Q: The target is a bacterial O-methyltransferase: MTQLTSGNAVIYELAAANENMTDIDRLSNLYWALLSVLRGGVPGAVVELGCNAGLTSVFFGMVIATEDPARELHLFDSFEGLPKPSAFDAYLKEGDCRTSIDAVHESFAHWGVPLPDIHPGWFEDTLPSQLPSQVAFAYLDGDFYNSILVSLQHVWPQLATGGSILIDDYCDSERNPRAWDGLPGVKKACDDYFGPLGVTGRVLVGSGDLAFIEYRKS

The starting minibinder is: SLSEELQKLIEEYEALGTLASRYAAFMIRIMLQQYDYYKDELPELDKIVDDFIEEMKKALGAEKEKLHKIIDKYMRKAMDVIRKAQQ

A model of the two together, with the target as the first chain:
């Protein structure tokens, strides 16, 4: 099964099935970034923090299955919805985006993708002991300030040289005037974490309202 | 510009409507995004993208195996250039 290397437009099917969560602009940037890490031989696991029903996670699993089948995929989600928002957060509320482990299993079974390692629980409870000691690629989709900040505090130190972190909902209207701006806590968390470190990210611009940033460890 | 040529090529592949051509359009879109991210700092991408466009124009309507081969070749070339620049 060669979902991404066949004439199947599976990426469009995934985008359609994931219409409110992941679109073509997200999938195209995630694909390049993950392929670059895998083909570049960057050591470590692929991790997703905030996976919802696992459709983006299925996409990662498909890329891994075709490019580097031994590569580990790890998903972290509370499966209780979003935590309490901070003063920096907007749009969403505590408990929003609730999903279940069964929904993730159903998504992976439906697409025929090997089941990843799933780590239920709040990031502050799971990441200290369950995050792989070496990370090659991370996708952060935690939506809220505190979720992104704790994600960065654990993932960045474990990110291998040449590895990448992509973060959804990072809105910087100066660098991308079309970026969706509903979750301002994400940019605030990234800036608070990386500003003191002197690390800058690359704002990724799509054809629509993509609000992505990429941080690469050099 | 090469960015405009890539966009036109995306539209040509999308217009064919087959699964293989939609896959090709998606991969050309990826090349366009990466080219636009790096073209001002990595001028050696211009030749890689120009050659990619030329081969994909000749391959319009080709079967999936040929499209995959061309795409993998040029993605690898562009990835190599971009990764070296980030070291």
């Amino acid at each position: 099964m060669t979902q991404l290397t066949s004439g199947n437009a599976v990426i469009y099917e995934l985008a359609a099935a994931n219409e409110n969560m992941t679109d073509i602009d997200r999938l195209s940037n995630l694909y390049w970034a993950l392929l670059s890490v895998l083909r570049g031989g960057v050591p470590g696991a692929v991790v997703e923090l905030g996976c919802n029903a696992g459709l983006t996670s299925v996409f990662f699993g498909m890329v891994i299955a075709t490019e580097d089948p031994a590569r580990e995929l790890h998903l972290f989600d509370s499966f209780e919805g979003l935590p309490k928002p901070s003063a920096f957060d907007a749009y969403l509320k505590e408990g929003d985006c609730r999903t279940s482990i069964d929904a993730v299993h159903e998504s992976f079974a439906h697409w025929g993708v090997p089941l990843p390692d799933i780590h239920p629980g709040w990031f502050e409870d799971t990441l200290p002991s369950q995050l792989p000691s070496q990370v090659a690629f991370a996708y952060l989709d935690g939506d809220f300030y505190n979720s992104i900040l704790v994600s960065l505090q654990h993932v960045w130190p474990q990110l291998a040289t040449g590895g990448s972190i992509l973060i959804d909902d990072y809105c910087d209207s100066e660098r991308n005037p079309r970026a969706w701006d509903g979750l301002p806590g994400v940019k605030k968390a990234c800036d608070d974490y990386f500003g003191p470190l002197g690390v800058t990210g690359r704002v990724l611009v799509g054809s629509g309202d993509l609000a992505f940033i990429e941080y690469r460890k050099s | 510009s090469l960015s405009e040529e890539l966009q036109k090529l995306i539209e040509e592949y999308e217009a064919l409507g087959t699964l293989a051509s939609r896959y090709a359009a998606f991969m050309i879109r990826i090349m366009l995004q990466q080219y636009d991210y790096y073209k001002d700092e990595l001028p050696e991408l211009d030749k890689i993208v120009d050659d990619f466009i030329e081969e994909m124009k000749k391959a319009l309507g080709a079967e999936k195996e040929k499209l995959h081969k061309i795409i993998d070749k040029y993605m690898r070339k562009a990835m190599d250039v971009i990764r070296k620049a980030q070291q």

A: All structures and binding effects described here are predicted by computation rather than measured in a laboratory.

Q: What does Tyr23Phe do in the binder's second helix?

A: Predicted binding is essentially unchanged, so the parent sequence keeps tyrosine. Tyr23 only grazes the target's Asn8, whereas phenylalanine rests against Asn8, Ile11, Tyr12 and Ile24. That extra packing brings no evident benefit.

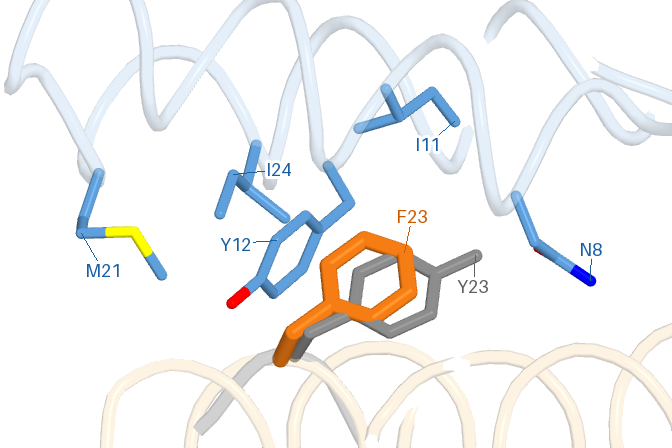
Tyr23Phe is shown with the old side chain in gray, overlaid on the new pose, the new one in orange, and target residues including Asn8, Ile11 and Tyr12 in blue. Only one of the repeated predictions is pictured each time, with dashes for its possible hydrogen bonds; the description keeps to bonds found in a majority of the models.

Q: And Tyr23Arg?

A: It is predicted to weaken binding greatly. Tyrosine's light touch on target Asn8 gives way to a binder with no reliable placement. A charged side chain may suit this partly hydrophobic patch poorly.

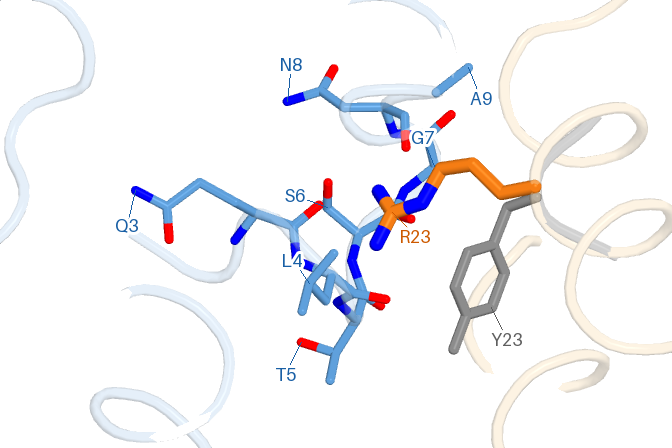
Tyr23Arg is overlaid on the earlier pose, near target Ser6, Gly7 and Asn8.

Q: What about Gln33Ala, further along that helix?

A: Binding is expected to weaken sharply. Gln33 only brushes target Asn29, yet with alanine no convincing complex emerges. So faint a contact does not explain the loss.

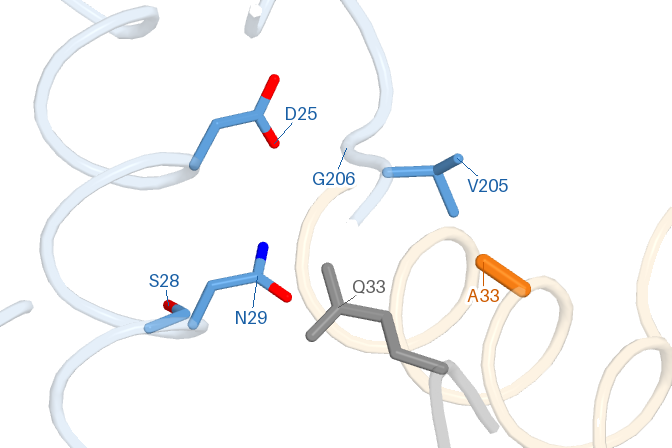
Gln33Ala appears with target Asn29, Val205 and Gly206.

Q: How does Met75Phe fare in the fourth helix?

A: It is predicted to strengthen binding and joins the parent sequence. Both side chains lie against target Trp32, but a rigid aromatic ring probably matches the broad tryptophan surface better than flexible methionine.

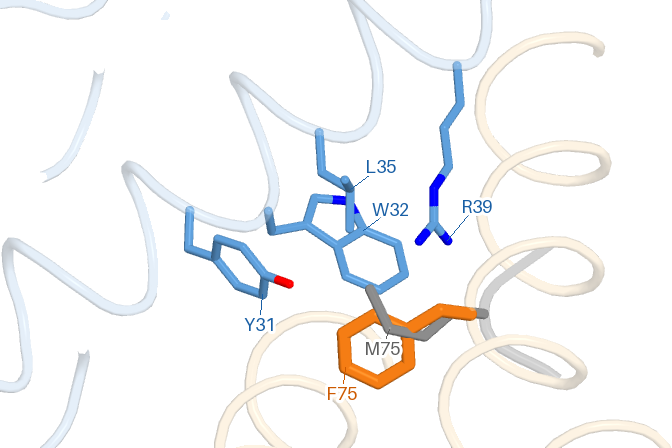
Met75Phe is drawn beside target Tyr31, Trp32 and Leu35.

Q: What happens with Arg22Gln + Arg83Lys, in the second and fourth helices?

A: Together they weaken predicted binding considerably. Gln22 turns a marginal contact with target Tyr12 into packing and a backbone hydrogen bond. However, Lys83 loses arginine's hydrogen bonds to target Ser36 and Gly162 and scarcely reaches Gly40. The binder shifts, and its Tyr37 loses hydrogen bonds to target Asn29 and Arg202. Neither mutation can be blamed alone.

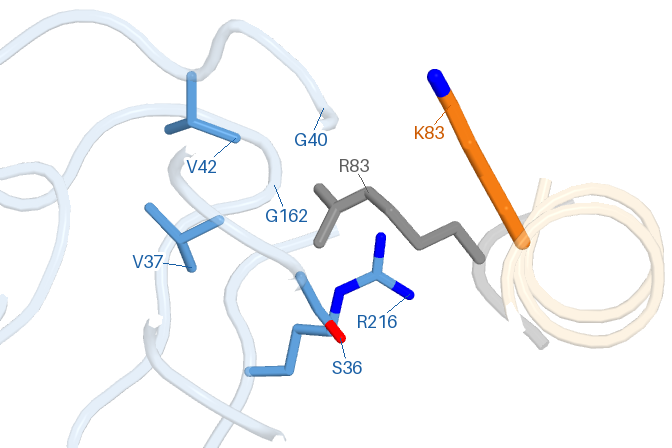
Arg83Lys is shown near target Ser36, Gly40 and Gly162.

Q: And Ile30Phe, in the second helix?

A: The prediction is much weaker binding. Ile30 nestles against target Ser28, Tyr31 and Trp32, while the variant has no dependable bound arrangement. The ring is plausibly too bulky for this space.

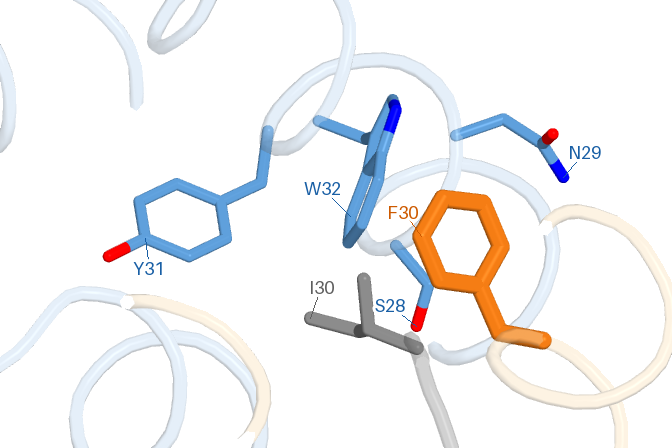
Ile30Phe appears alongside target Ser28, Tyr31 and Trp32.

Q: What does Arg83Thr do?

A: It is predicted to weaken binding. Threonine touches target Ser36 but gives up arginine's hydrogen bonds and its contact with Gly40, and the binder shifts. This small side chain may offer too little surface in return.

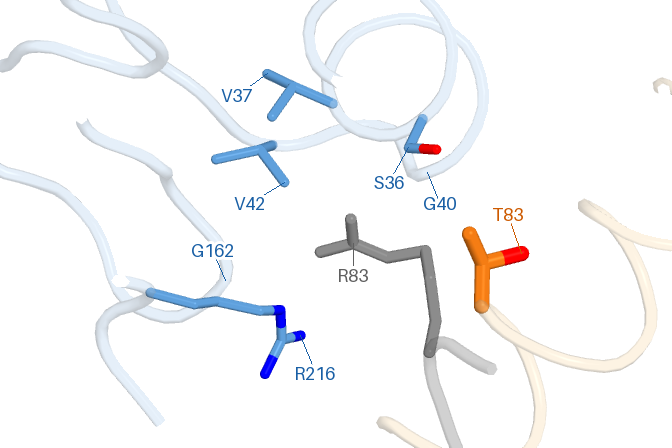
Arg83Thr is drawn with target Ser36, Gly40 and Gly162.

Q: And Arg83Ile?

A: This mutation is predicted to strengthen binding greatly and enters the parent sequence alongside Phe75. Isoleucine also forfeits the hydrogen bonds, but it lies across target Ser36, Arg39 and Gly40, suggesting that a well-fitted nonpolar surface is worth more here. As the binder shifts, its Tyr23 gains a hydrogen bond to the backbone of target Asn8, and its Phe26 trades target Ile11 and Ser28 for Asp25 and Ser207.

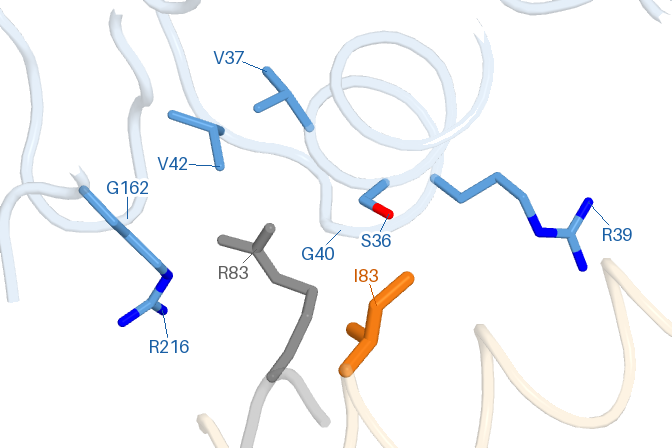
Arg83Ile is shown beside target Ser36, Arg39 and Gly40.

Q: How about Arg76Leu, also in the fourth helix?

A: Modelled binding weakens. Arg76 leans on target Arg39, despite their like charges, and forms a salt bridge with target Glu67. Leucine keeps only the Arg39 contact, so the bridge seems to outweigh the repulsion.

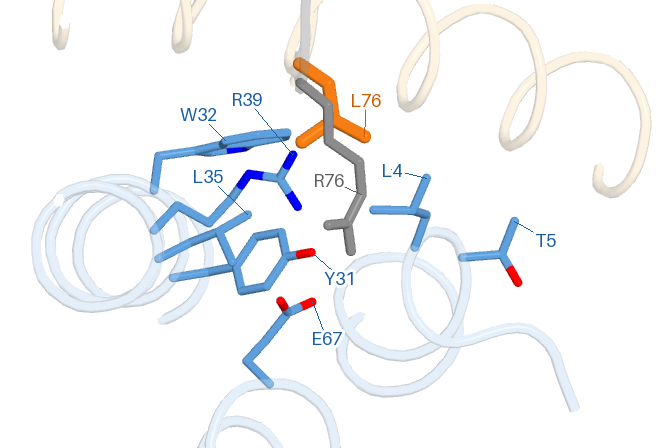
Arg76Leu appears with target Arg39 and Glu67.

Q: What comes of Arg29Gln + Gln34Tyr, in the second helix?

A: The pair is expected to weaken binding severely. In the parent sequence, Arg29 rests on the target's Gly206 and Ser207, while Gln34 contacts target Trp32 and hydrogen-bonds to Arg202. The variant cannot be placed reliably, and the two effects cannot be separated.

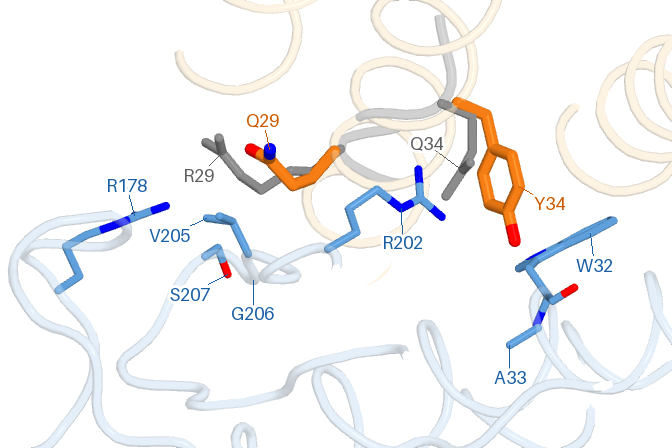
Arg29Gln + Gln34Tyr is drawn with target Trp32, Arg202, Gly206 and Ser207.

Q: And Gln33Tyr?

A: Predicted binding weakens steeply. In the current parent sequence, Gln33 hydrogen-bonds to target Asn29 and the Val205 backbone, touches Leu204, and bonds through its own backbone to Arg202. Tyrosine merely skims Val205. Glutamine's slim amide, both donor and acceptor, probably links the target's helix and loop in a way the ring cannot.

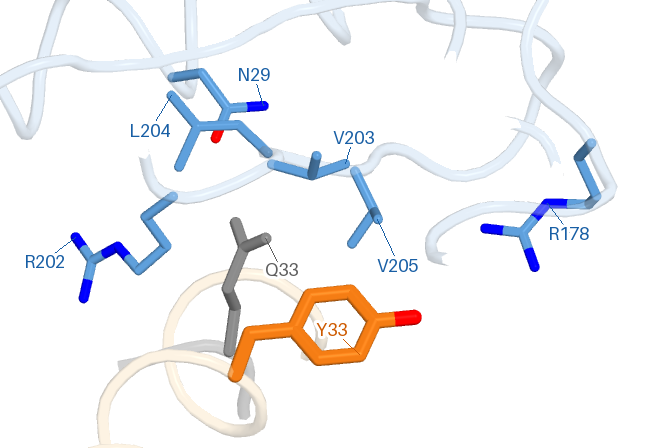
Gln33Tyr is shown near target Asn29, Arg202, Leu204 and Val205.

Q: What does Arg29Asp do?

A: It is predicted to weaken binding substantially. Aspartate removes a like-charge pairing with target Arg178 and hydrogen-bonds to the Ser207 backbone, but loses arginine's packing along Gly206 and Ser207. Covering this target loop may matter more than relieving repulsion.

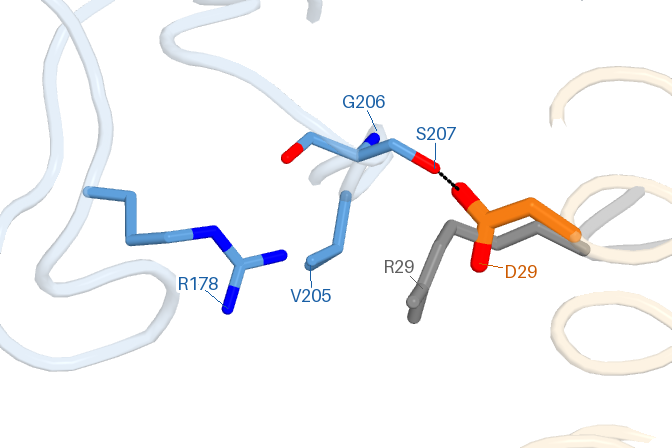
Arg29Asp appears beside target Arg178, Gly206 and Ser207.

Q: How does Ile83Phe compare?

A: Far weaker binding is predicted. Phenylalanine keeps the contact with target Gly40 but loses Ser36 and Arg39. Hydrophobicity alone appears insufficient, with isoleucine's compact, branched shape fitting this stretch of helix better.

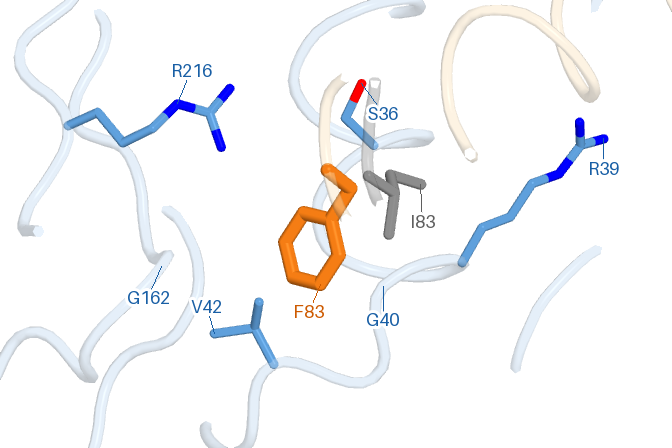
Ile83Phe is drawn with target Ser36, Arg39 and Gly40.

Q: What about Tyr23Trp?

A: It should weaken binding greatly, according to the prediction. Tryptophan still meets target Asn8 and Tyr12 but lacks tyrosine's hydrogen bond to the Asn8 backbone, and binder His68 also loses its bond to Asn8. Since phenylalanine is tolerated in the starting sequence, bulk may matter more than the missing hydroxyl.

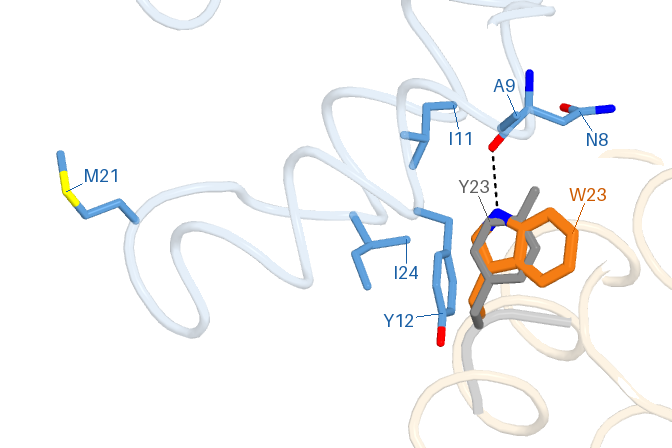
Tyr23Trp is shown alongside target Asn8, Ile11 and Tyr12.

Q: And Arg76Glu?

A: Computed binding weakens sharply. Glutamate forms a salt bridge with target Arg39, but the bridge to target Glu67 disappears, as does the one between binder Asp80 and Arg39. The new pairing seems to displace an existing one while sacrificing another.

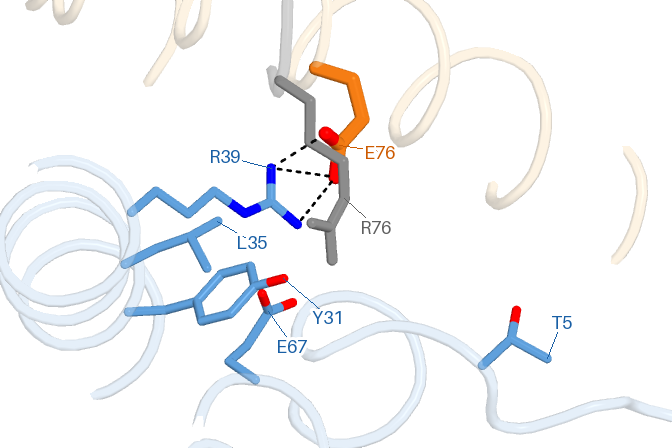
Arg76Glu appears near target Arg39 and Glu67.

Q: What is the effect of Met79Ser, in the fourth helix?

A: The variant is predicted to weaken binding drastically. Met79 stretches across target Trp32, Leu35 and Ser36, whereas with serine the binder's position becomes uncertain. A short, polar side chain probably cannot cover this largely hydrophobic surface.

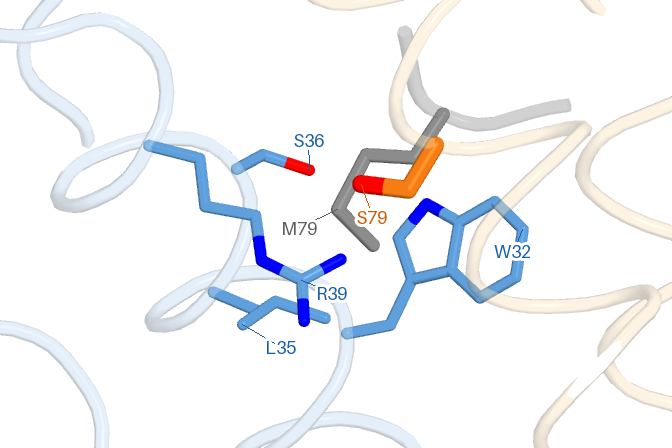
Met79Ser is shown beside target Trp32, Leu35 and Ser36.

Q: What happens with Asp80Glu, at the next position?

A: This mutation is predicted to weaken binding a great deal. Asp80 pairs with target Arg39, whereas glutamate finds no lasting partner. The charge is the same, so the longer side chain probably misplaces the carboxylate.

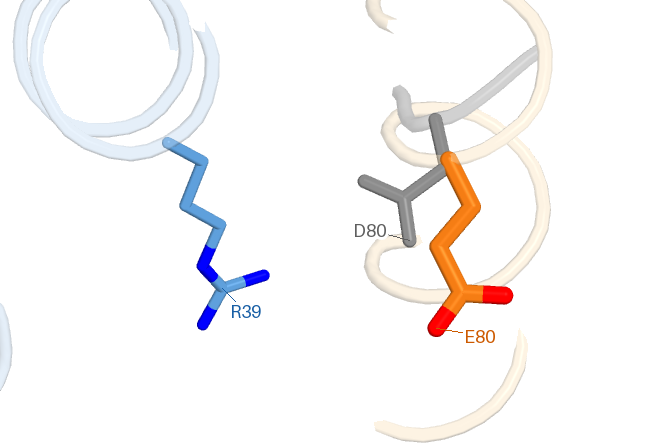
Asp80Glu is drawn with target Arg39.

Q: And Phe26Ala + Phe75Tyr, in the second and fourth helices?

A: The pair is predicted to strengthen binding, and both mutations are kept. Phe26 lies against target Ile24, Asp25 and Ser207, while alanine only brushes Ile24 and Ser28. Tyr75 preserves phenylalanine's contacts with target Tyr31 and Trp32. Less bulk might let the second helix settle, but the contacts do not clearly explain the gain, and neither mutation earns the credit alone.

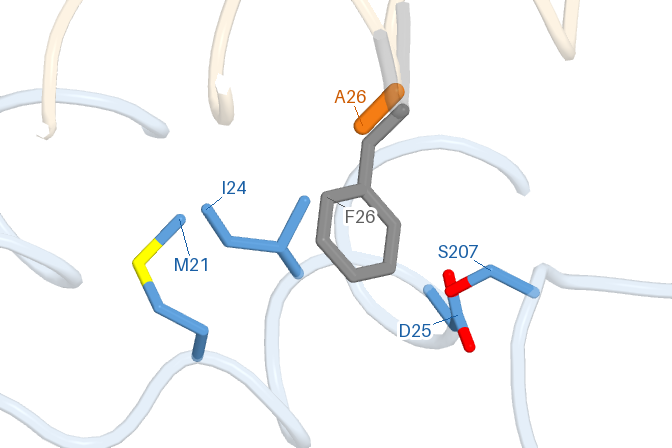
Phe26Ala appears with target Met21, Ile24, Asp25 and Ser207.

Q: Which sequence ranks best overall?

A: The one carrying Phe26Ala + Met75Tyr + Arg83Ile relative to the start, with a confidently modelled interface and far stronger predicted binding: SLSEELQKLIEEYEALGTLASRYAAAMIRIMLQQYDYYKDELPELDKIVDDFIEEMKKALGAEKEKLHKIIDKYYRKAMDVIIKAQQ

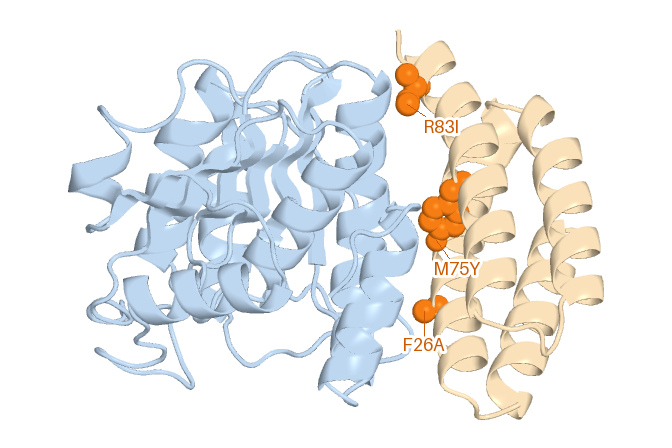
The whole complex shows the target in pale blue, the binder in pale orange, and the side chains that differ from the start as orange spheres.

Q: What does this target want from a binder?

A: The predictions favor a fitted hydrophobic core along the target helix bearing Trp32. On the binder, that means branched Ile30, an aromatic ring at 75, long nonpolar Met79, and isoleucine at 83. Near target Ile11 and Tyr12, they favor tyrosine or phenylalanine at binder position 23. Position 26 can be small, at least alongside Tyr75.

Around that core, they favor precisely placed polar side chains. Binder Gln33 links target Asn29 to the Val205 backbone, binder Arg29 covers target Gly206 and Ser207, and binder Arg76 and Asp80 pair with target Glu67 and Arg39, respectively.

They disfavor larger rings at binder positions 23, 30, 33 and 83, arginine at 23, small side chains at 33 and 79, reversed charges at 29 and 76, and a longer acid at 80.